# Shaping a minibinder against ubiquitin-conjugating enzyme E2 Z

The target is ubiquitin-conjugating enzyme E2 Z from hard ticks (Ixodidae), possibly just one domain of it.

Target sequence: MSSPRTDNWDPLAYMDQVPTSQCLQRLQRDIADFHANPLPGLFISPEEGNVTKLHALVVGPAGTPYEGGFFQFLMKFPPDYPISPPRVRIVTTDAGRVAFNPNLYASGKVCLSILGTWFGPAWSPVQGLESVLISVQSLVSEKPYHNEPAFAQLERSPGDAKRYDDFIQHETIRVAVCGMVEAALRDNPECPKAFREEILKAFAENCGKFEDIANNLHRTNTMMYNVLAAAAGVFQYETLLTRLRALKKEVNDKIEAAAAAKRNDQIAADIPAPAAGQGN

The binder is a helical protein of 91 residues.

Starting design: MSEDERFFEEVLASLAEKLGVTDDDAEDFLENIDPRELERLLESFEGIDEFYRRWKSMSEDKKREVIQALSESPLLFDLFRQILRFPAYNR

Structure prediction before any mutation:
């Protein structure tokens, strides 16, 4: 009796695949097309020297419990791309502690039919990078509890959809906001350089919203329930409020320092070069 | 336990036996499931058509009762979640 199991979903297991010229030609076209017509809340960063290793950043849409969160993905494009789809991993899991959606496993697995990791319509070679990005973005949606098929039209217990929303909101702020902003501030090599400036800029513009959420809830010592994992914890909004305020200051200081440096560079560029030997 | 609850439990237990999966390795099974291989197995699996038919036709209250009964076994509940993701159920 054969097992329907496989362990080949993970791009990390395929990093040493050598691309074909056809793969590179198609992928480079897809990348150029994305840059020519970028989609809101979606960013990409191909690795220098090997575009088949590609990082993506998805910003959680407004009106969802994911709002303003920075969800990073790793993609590996196979040598026969676009015949076969890329393999995709979600990186933003708090080191394997958090599953942000029924289709986003704490292990990093992304369940989508076009990736061959979910039931439904299979990959087609007319699809490409943009199709994958849009599909991944669709997973960070409204009412994530109901993405679970057993609960598509009901709650296991009354109020479970809200409890799951509250869990996702808290973990989004803790992991996908605070954690990702910290990674950007510390130049963590797992956070691509191309994403660091965007993360810091977006946080500076939106941090007041997260502060308001944490401030309104920080006196609450209620239990936090991941109702899909039958797990409980404690909401940590007091700690998050302190953390958000510290990050707000650090990010604003870094942005102002960068702005001051640009002003100083422009002033220096307008001044003739000093005579040789003056720098002793 | 109701006749529907027993039916769902028996189909899922039979599926678990055919897959060779136990409570001890259920988490690893879900991580490494190949949906196309599982789809092929399910196409000829005894009871699967009646499984989908009953689930689609049940009231919300009866569905909650089945979910409650299946929740006593993490393995059976995880298998239940997997086969409800199968495209034939959504047709």
């Amino acid at each position: 009796m054969s097992s329907p199991r496989t362990d080949n979903w993970d791009p990390l297991a395929y990093m040493d695949q050598v691309p074909t010229s056809q793969c590179l030609q198609r992928l480079q076209r897809d990348i150029a097309d994305f840059h020519a017509n970028p989609l809101p809340g979606l960013f990409i960063s191909p690795e220098e020297g090997n575009v088949t290793k590609l990082h993506a950043l998805v910003v959680g849409p407004a009106g969802t419990p994911y709002e303003g969160g920075f969800f990073q993905f790793l993609m590996k494009f196979p040598p026969d791309y676009p015949i076969s789809p890329p393999r995709v991993r979600i990186v933003t899991t708090d080191a394997g502690r958090v599953a942000f959606n029924p289709n986003l496993y704490a292990s990093g697995k992304v369940c989508l039919s076009i990736l061959g990791t979910w039931f439904g319509p299979a990959w087609s070679p007319v699809q490409g990078l943009e199709s994958v990005l849009i599909s991944v973005q669709s997973l960070v949606s409204e009412k994530p509890y109901h993405n679970e098929p057993a609960f598509a039209q009901l709650e296991r217990s009354p109020g479970d959809a809200k409890r799951y929303d509250d869990f996702i909101q808290h973990e989004t702020i803790r992991v996908a906001v605070c954690g990702m902003v910290e990674a950007a501030l510390r130049d963590n090599p797992e956070c691509p350089k191309a994403f660091r400036e965007e993360i810091l800029k977006a946080f500076a513009e939106n941090c007041g919203k997260f502060e308001d959420i944490a401030n309104n809830l920080h006196r609450t010592n209620t239990m936090m329930y991941n109702v899909l994992a039958a797990a409980a914890g404690v909401f940590q909004y007091e700690t998050l409020l302190t953390r958000l305020r510290a990050l707000k200051k650090e990010v604003n200081d870094k942005i102002e320092a960068a702005a001051a440096a640009k002003r100083n560079d422009q002033i220096a560029a307008d001044i003739p070069a000093p005579a040789a030997g003056q720098g002793n | 336990m109701s006749e529907d609850e027993r039916f769902f439990e028996e189909v899922l237990a039979s599926l678990a036996e055919k897959l060779g999966v136990t409570d001890d390795d259920a988490e690893d099974f879900l991580e490494n499931i190949d949906p196309r291989e599982l789809e092929r197995l399910l196409e000829s699996f005894e009871g699967i058509d009646e499984f989908y038919r009953r689930w689609k036709s049940m009231s919300e209250d009866k569905k909650r009762e089945v979910i409650q009964a299946l929740s006593e076994s993490p393995l059976l509940f995880d298998l239940f979640r997997q086969i409800l993701r199968f495209p034939a159920y959504n047709r």

The site is made of loops. One stretch of the target carries Tyr105, Ser107 and Lys109, another displays the aromatic Trp118 and Phe119, and a third runs from Glu148 through the nonpolar Pro149, Ala150, Phe151 and Leu154 to Arg156. The starting design meets these mainly with helices 2, 4 and 5, and also touches the target's N-terminus.

All structures and binding outcomes here are computed; nothing is measured experimentally. Each variant is built on and compared with the working design, the best one so far. Residues belong to the binder unless described as the target's.

## 1. Positions 33 and 84

Valine in place of Ile33 and isoleucine in place of Leu84 give a better predicted binder. Loop residue Ile33 only grazes target Pro4, Arg5 and Lys109, whereas the smaller valine settles against that proline. In helix 5, Ile84 keeps leucine's contact with target Pro149 but not with Ala150. Either hydrophobic reshaping could be responsible, and both are carried forward.

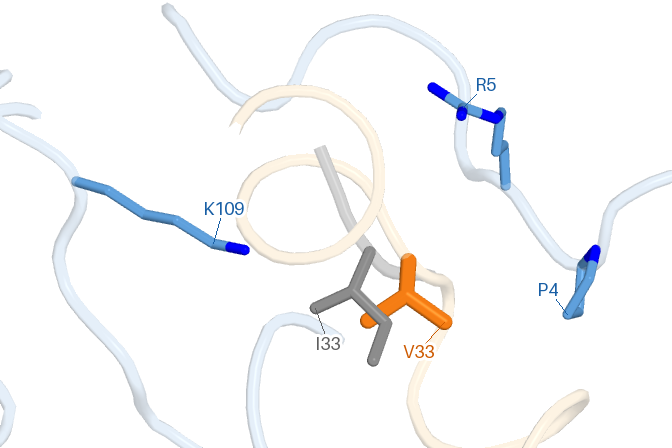
Valine (new side chain, orange) in place of Ile33 (old, gray), with target Pro4, Arg5 and Lys109 in blue. These views use one predicted model apiece and draw its polar contacts as dashes; some don't hold up in repeat predictions, and the text doesn't count them.

## 2. Positions 43, 60, 81 and 86

With arginine in place of Glu43, valine in place of Glu60, isoleucine in place of Arg81 and tyrosine in place of Phe86, the variant is a better predicted binder. In helix 5, Arg81 forms a salt bridge with target Glu148. Isoleucine gives that up but lies against both target Glu148 and Phe151, so nonpolar packing may repay the lost charge pair.

Tyr86 preserves the aromatic contact with target Phe119, Val60 loosens contact with target Leu154, and position 43 stays off the interface. No mutation can be credited alone, and all four join the working design.

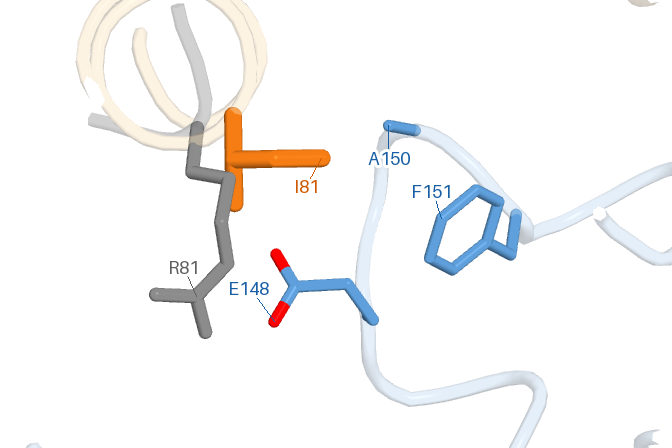
Isoleucine in place of Arg81, with target Glu148, Ala150 and Phe151.

## 3. Position 21

Isoleucine in place of Val21 makes an essentially equivalent predicted binder. Neither side chain at this loop position has lasting contact with the target, so the extra carbon seems to have little to offer. Valine stays.

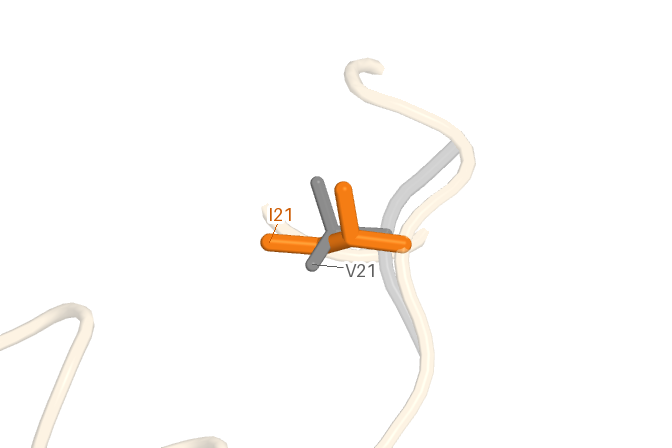
Isoleucine in place of Val21, with no target residue near enough to draw.

## 4. Position 80

Leucine in place of Phe80 yields a far poorer predicted binder. In helix 5, Phe80 only brushes target Ala150, yet the leucine variant cannot be placed reliably on the target. So light a contact does not explain the loss; perhaps the ring supports the binder's own helix packing. Phenylalanine is retained.

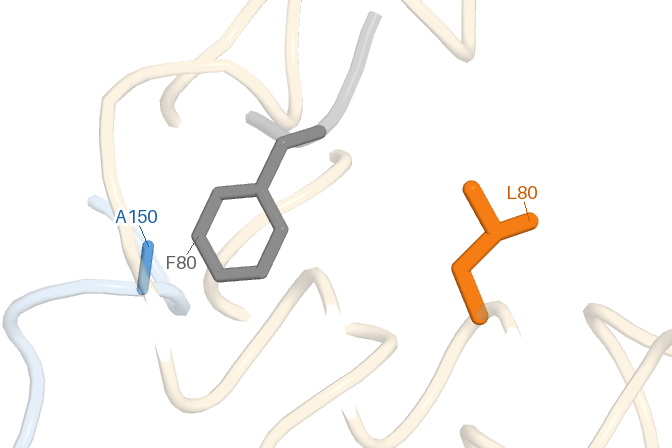
Leucine in place of Phe80, overlaid on the earlier design's pose beside target Ala150.

## 5. Position 67

The variant with valine in place of Ile67 is a poorer predicted binder. From helix 4, both residues rest against target Phe151 and Arg156. Valine is one carbon smaller and probably fills that space less snugly, even with the same partners. The working design keeps isoleucine.

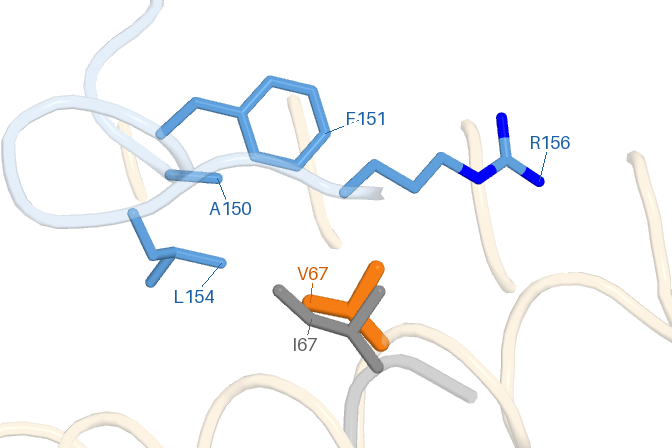
Valine in place of Ile67, with target Ala150, Phe151, Leu154 and Arg156.

## 6. Positions 67 and 80

Combining valine in place of Ile67 with valine in place of Phe80 produces a far poorer predicted binder. Both mutations remove bulk near target Ala150 and Phe151, and no dependable binding arrangement emerges. Since Val67 alone costs less, the added damage points to position 80, where both smaller aliphatic replacements fare badly. Neither mutation is kept.

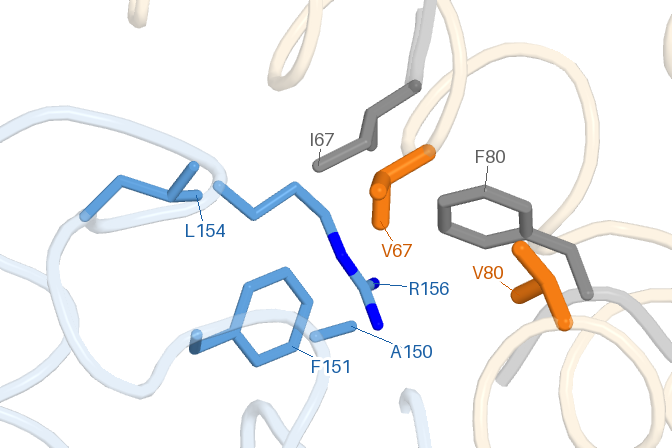
Valines in place of Ile67 and Phe80, with target Ala150, Phe151, Leu154 and Arg156.

## 7. Positions 55, 64, 85 and 89

This variant has isoleucine in place of Trp55, lysine in place of Arg64, tyrosine in place of Arg85 and isoleucine in place of Tyr89. It is a much poorer predicted binder, with a placement too uncertain to reveal new contacts.

The old contacts suggest why. Arg85 in helix 5 hydrogen-bonds to target Tyr105, forms a salt bridge with target Glu148, and lies along target Trp118, Phe119 and Pro149. Tyrosine cannot offer that mix of flexible reach and positive charge. Arg64 hydrogen-bonds to the backbone of target Glu155, while Trp55 and Tyr89 make little or no contact. Losing Arg85 is a likely cause, though it is not isolated. All four mutations are dropped.

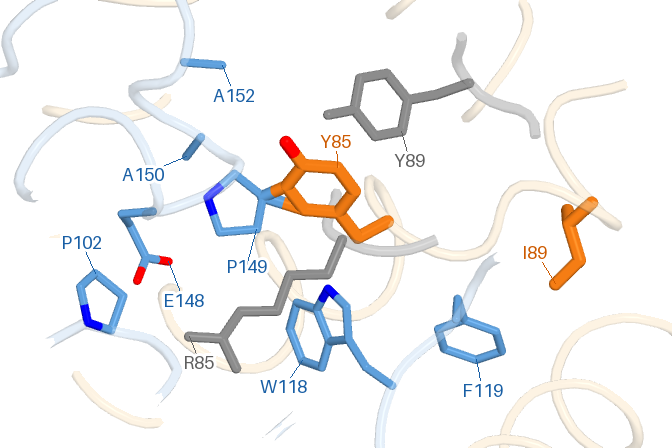
Tyrosine in place of Arg85 and isoleucine in place of Tyr89, with target residues including Trp118, Phe119, Glu148 and Pro149.

## 8. Positions 35 and 69

Glutamine in place of Pro35, together with tyrosine in place of Ala69, makes a poorer predicted binder. Pro35 in helix 2 sits against target Thr117, Trp118 and Phe119, whereas glutamine only skims the area. A polar amide may suit this aromatic patch less well. Position 69 is off the interface in both designs, but could still contribute. The working design is unchanged.

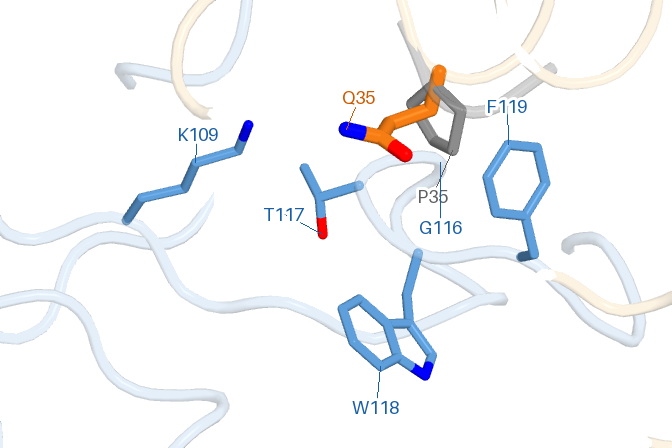
Glutamine in place of Pro35, with target Lys109 and Gly116 through Phe119.

## 9. Positions 29, 41 and 52

Lysine in place of Phe29, alanine in place of Leu41 and arginine in place of Tyr52 result in a poorer predicted binder. These positions, in a loop, helix 2 and helix 3, have no persistent target contact before or after. Elsewhere, however, Arg64 loses its hydrogen bond to target Glu155, Ile81 leaves target Glu148, and Arg85 leaves target Phe119. Removing large hydrophobic groups may disturb the fold that positions those side chains. The variant is set aside.

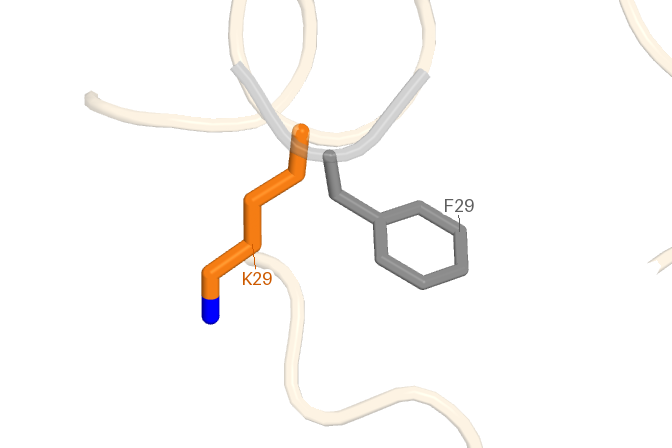
Lysine in place of Phe29, with no target residue within drawing range.

## 10. Positions 60, 84 and 87

With proline in place of Val60, methionine in place of Ile84 and alanine in place of Pro87, the design is a better predicted binder. Ile84, by now touching target Pro149 and Ala150, gives way to a flexible side chain resting on the latter. Ala87 loses proline's contact with target Phe119, and position 60 remains marginal.

Nearby, Arg64 gains packing against target Leu154 and Arg156, and Phe80 settles onto target Ala150, although Ile81 leaves target Phe151. Helices 4 and 5 may be seating more favorably, but the individual effects cannot be separated. All three mutations are adopted.

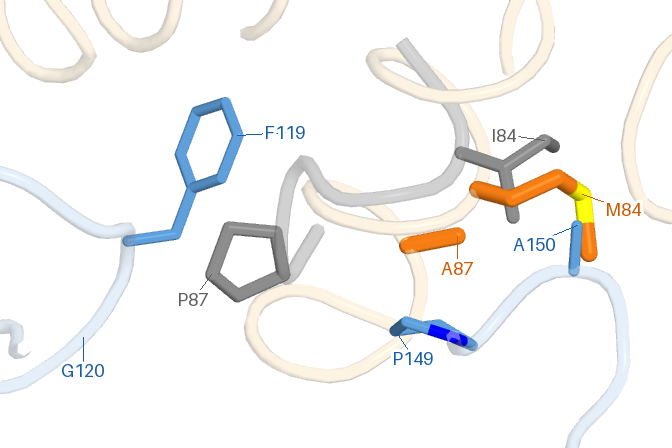
Methionine in place of Ile84 and alanine in place of Pro87, with target Phe119, Gly120, Pro149 and Ala150.

## 11. Positions 25 and 39

Tyrosine in place of Asp25 and valine in place of Glu39 give a poorer predicted binder. Loop residue Tyr25 newly grazes target Ser3, and Val39 in helix 2 meets target Phe119 as glutamate does. Other contacts form with the target's N-terminus, while Lys63 and Arg64 lose packing on target Leu154 and Arg156, respectively. That trade may be unfavorable. Both acidic residues stay.

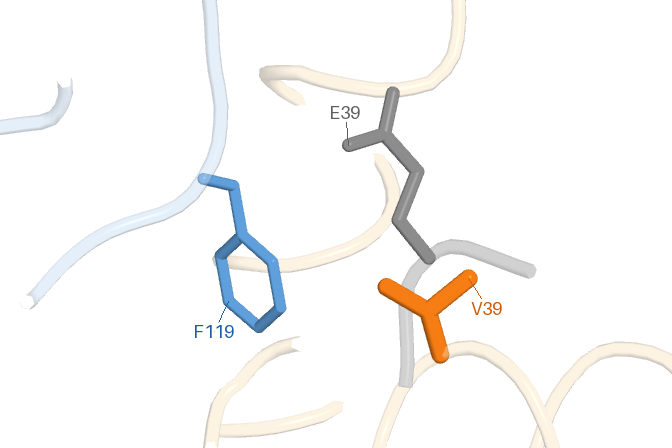
Valine in place of Glu39, with target Phe119.

## 12. Position 72

Arginine in place of Glu72 leaves the design about as good a predicted binder as before. This helix 4 position engages the target with neither side chain, which may be why reversing its charge matters little. Glutamate remains.

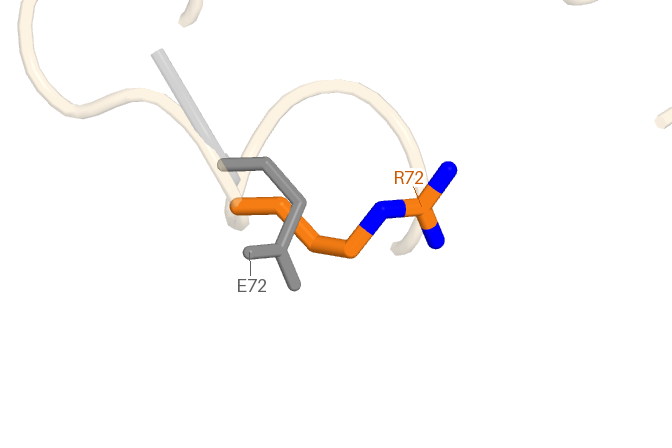
Arginine in place of Glu72, with no target residue close enough to show.

## 13. Position 19

With methionine in place of Leu19, the variant is a comparable predicted binder. One nonpolar residue replaces another in helix 1, and neither holds a target contact. Asn32 gains a contact with target Arg5 without evident benefit. The mutation is not carried forward.

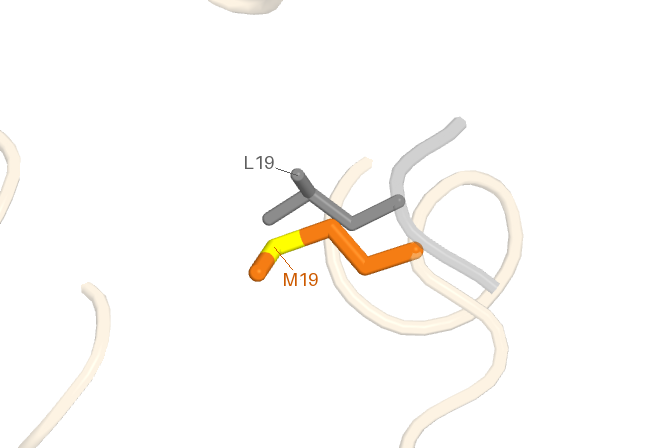
Methionine in place of Leu19, with no target residue close enough to appear.

## 14. Position 35

Leucine in place of Pro35 makes a better predicted binder. Leucine keeps the contacts with target Thr117, Trp118 and Phe119, while giving up target Gly116. Its larger nonpolar side chain probably covers the aromatic patch more effectively, which also fits the poorer result with polar glutamine. Meanwhile, Ile81 shifts from target Glu148 to Phe151. As the only mutation, Leu35 earns the credit and enters the working design.

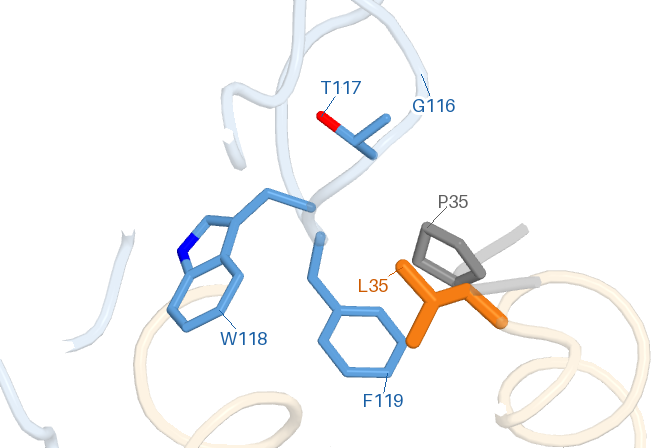
Leucine in place of Pro35, with target Gly116, Thr117, Trp118 and Phe119.

## 15. Positions 63, 82 and 88

Glutamate in place of Lys63, leucine in place of Gln82 and methionine in place of Ala88 add up to a poorer predicted binder. In helix 4, lysine's long chain lies against target Leu154, which glutamate hardly reaches. Trp55 also loses that partner, and Arg64 loses target Arg156. In helix 5, position 82 still just skirts target Phe119, and Met88 meets target Pro149 as alanine does. Looser packing around target Leu154 is a plausible cause, and none of these mutations is kept.

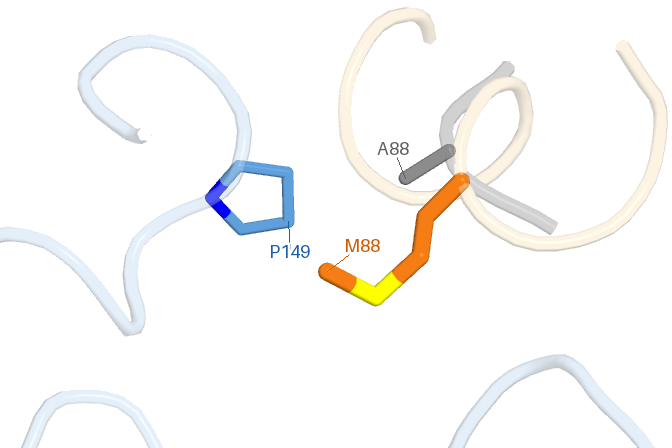
Methionine in place of Ala88, with target Pro149.

## The resulting design

Variant 14 is the best overall and a far better predicted binder than the start, with a confidently modelled interface. It carries Val33, Leu35, Arg43, Pro60, Ile81, Met84, Tyr86 and Ala87.

Final sequence: MSEDERFFEEVLASLAEKLGVTDDDAEDFLENVDLRELERLLRSFEGIDEFYRRWKSMSPDKKREVIQALSESPLLFDLFIQIMRYAAYNR

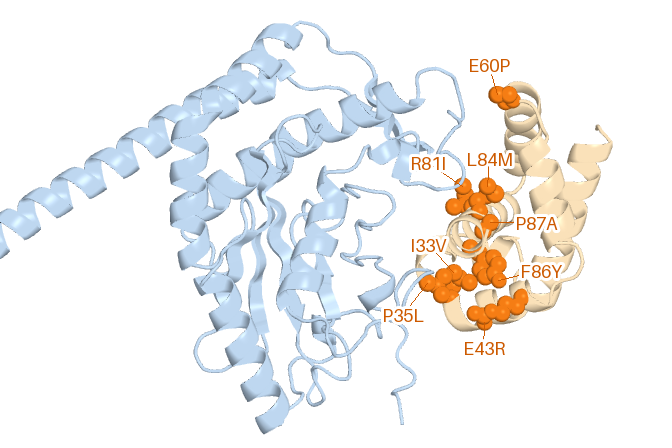
The whole final complex, with the target pale blue, the binder pale orange and side chains that differ from the start as orange spheres.

## What this target wants from a binder

The predictions favor nonpolar cover for the target's loops. Against target Trp118 and Phe119, leucine is the best residue tried at position 35, with Leu38 and Tyr86 also meeting the phenylalanine. Along target Ala150 to Arg156, single mutations support isoleucine at 67 and phenylalanine at 80. Ile81 and Met84 fit the pattern, though their support comes only from combined mutations.

The favored designs also retain polar anchors: Arg85 to target Tyr105 and Glu148, Arg64 to the backbone of target Glu155, and the untested Glu31 and Ser71 to target Ser107 and Arg156, respectively.

The predictions argue against shrinking positions 67 or 80. More tentatively, they disfavor a polar residue at 35, replacing Arg85, loosening contact with target Leu154, and stripping large hydrophobic residues from the binder's body. A side chain with little target contact can still matter greatly to predicted binding.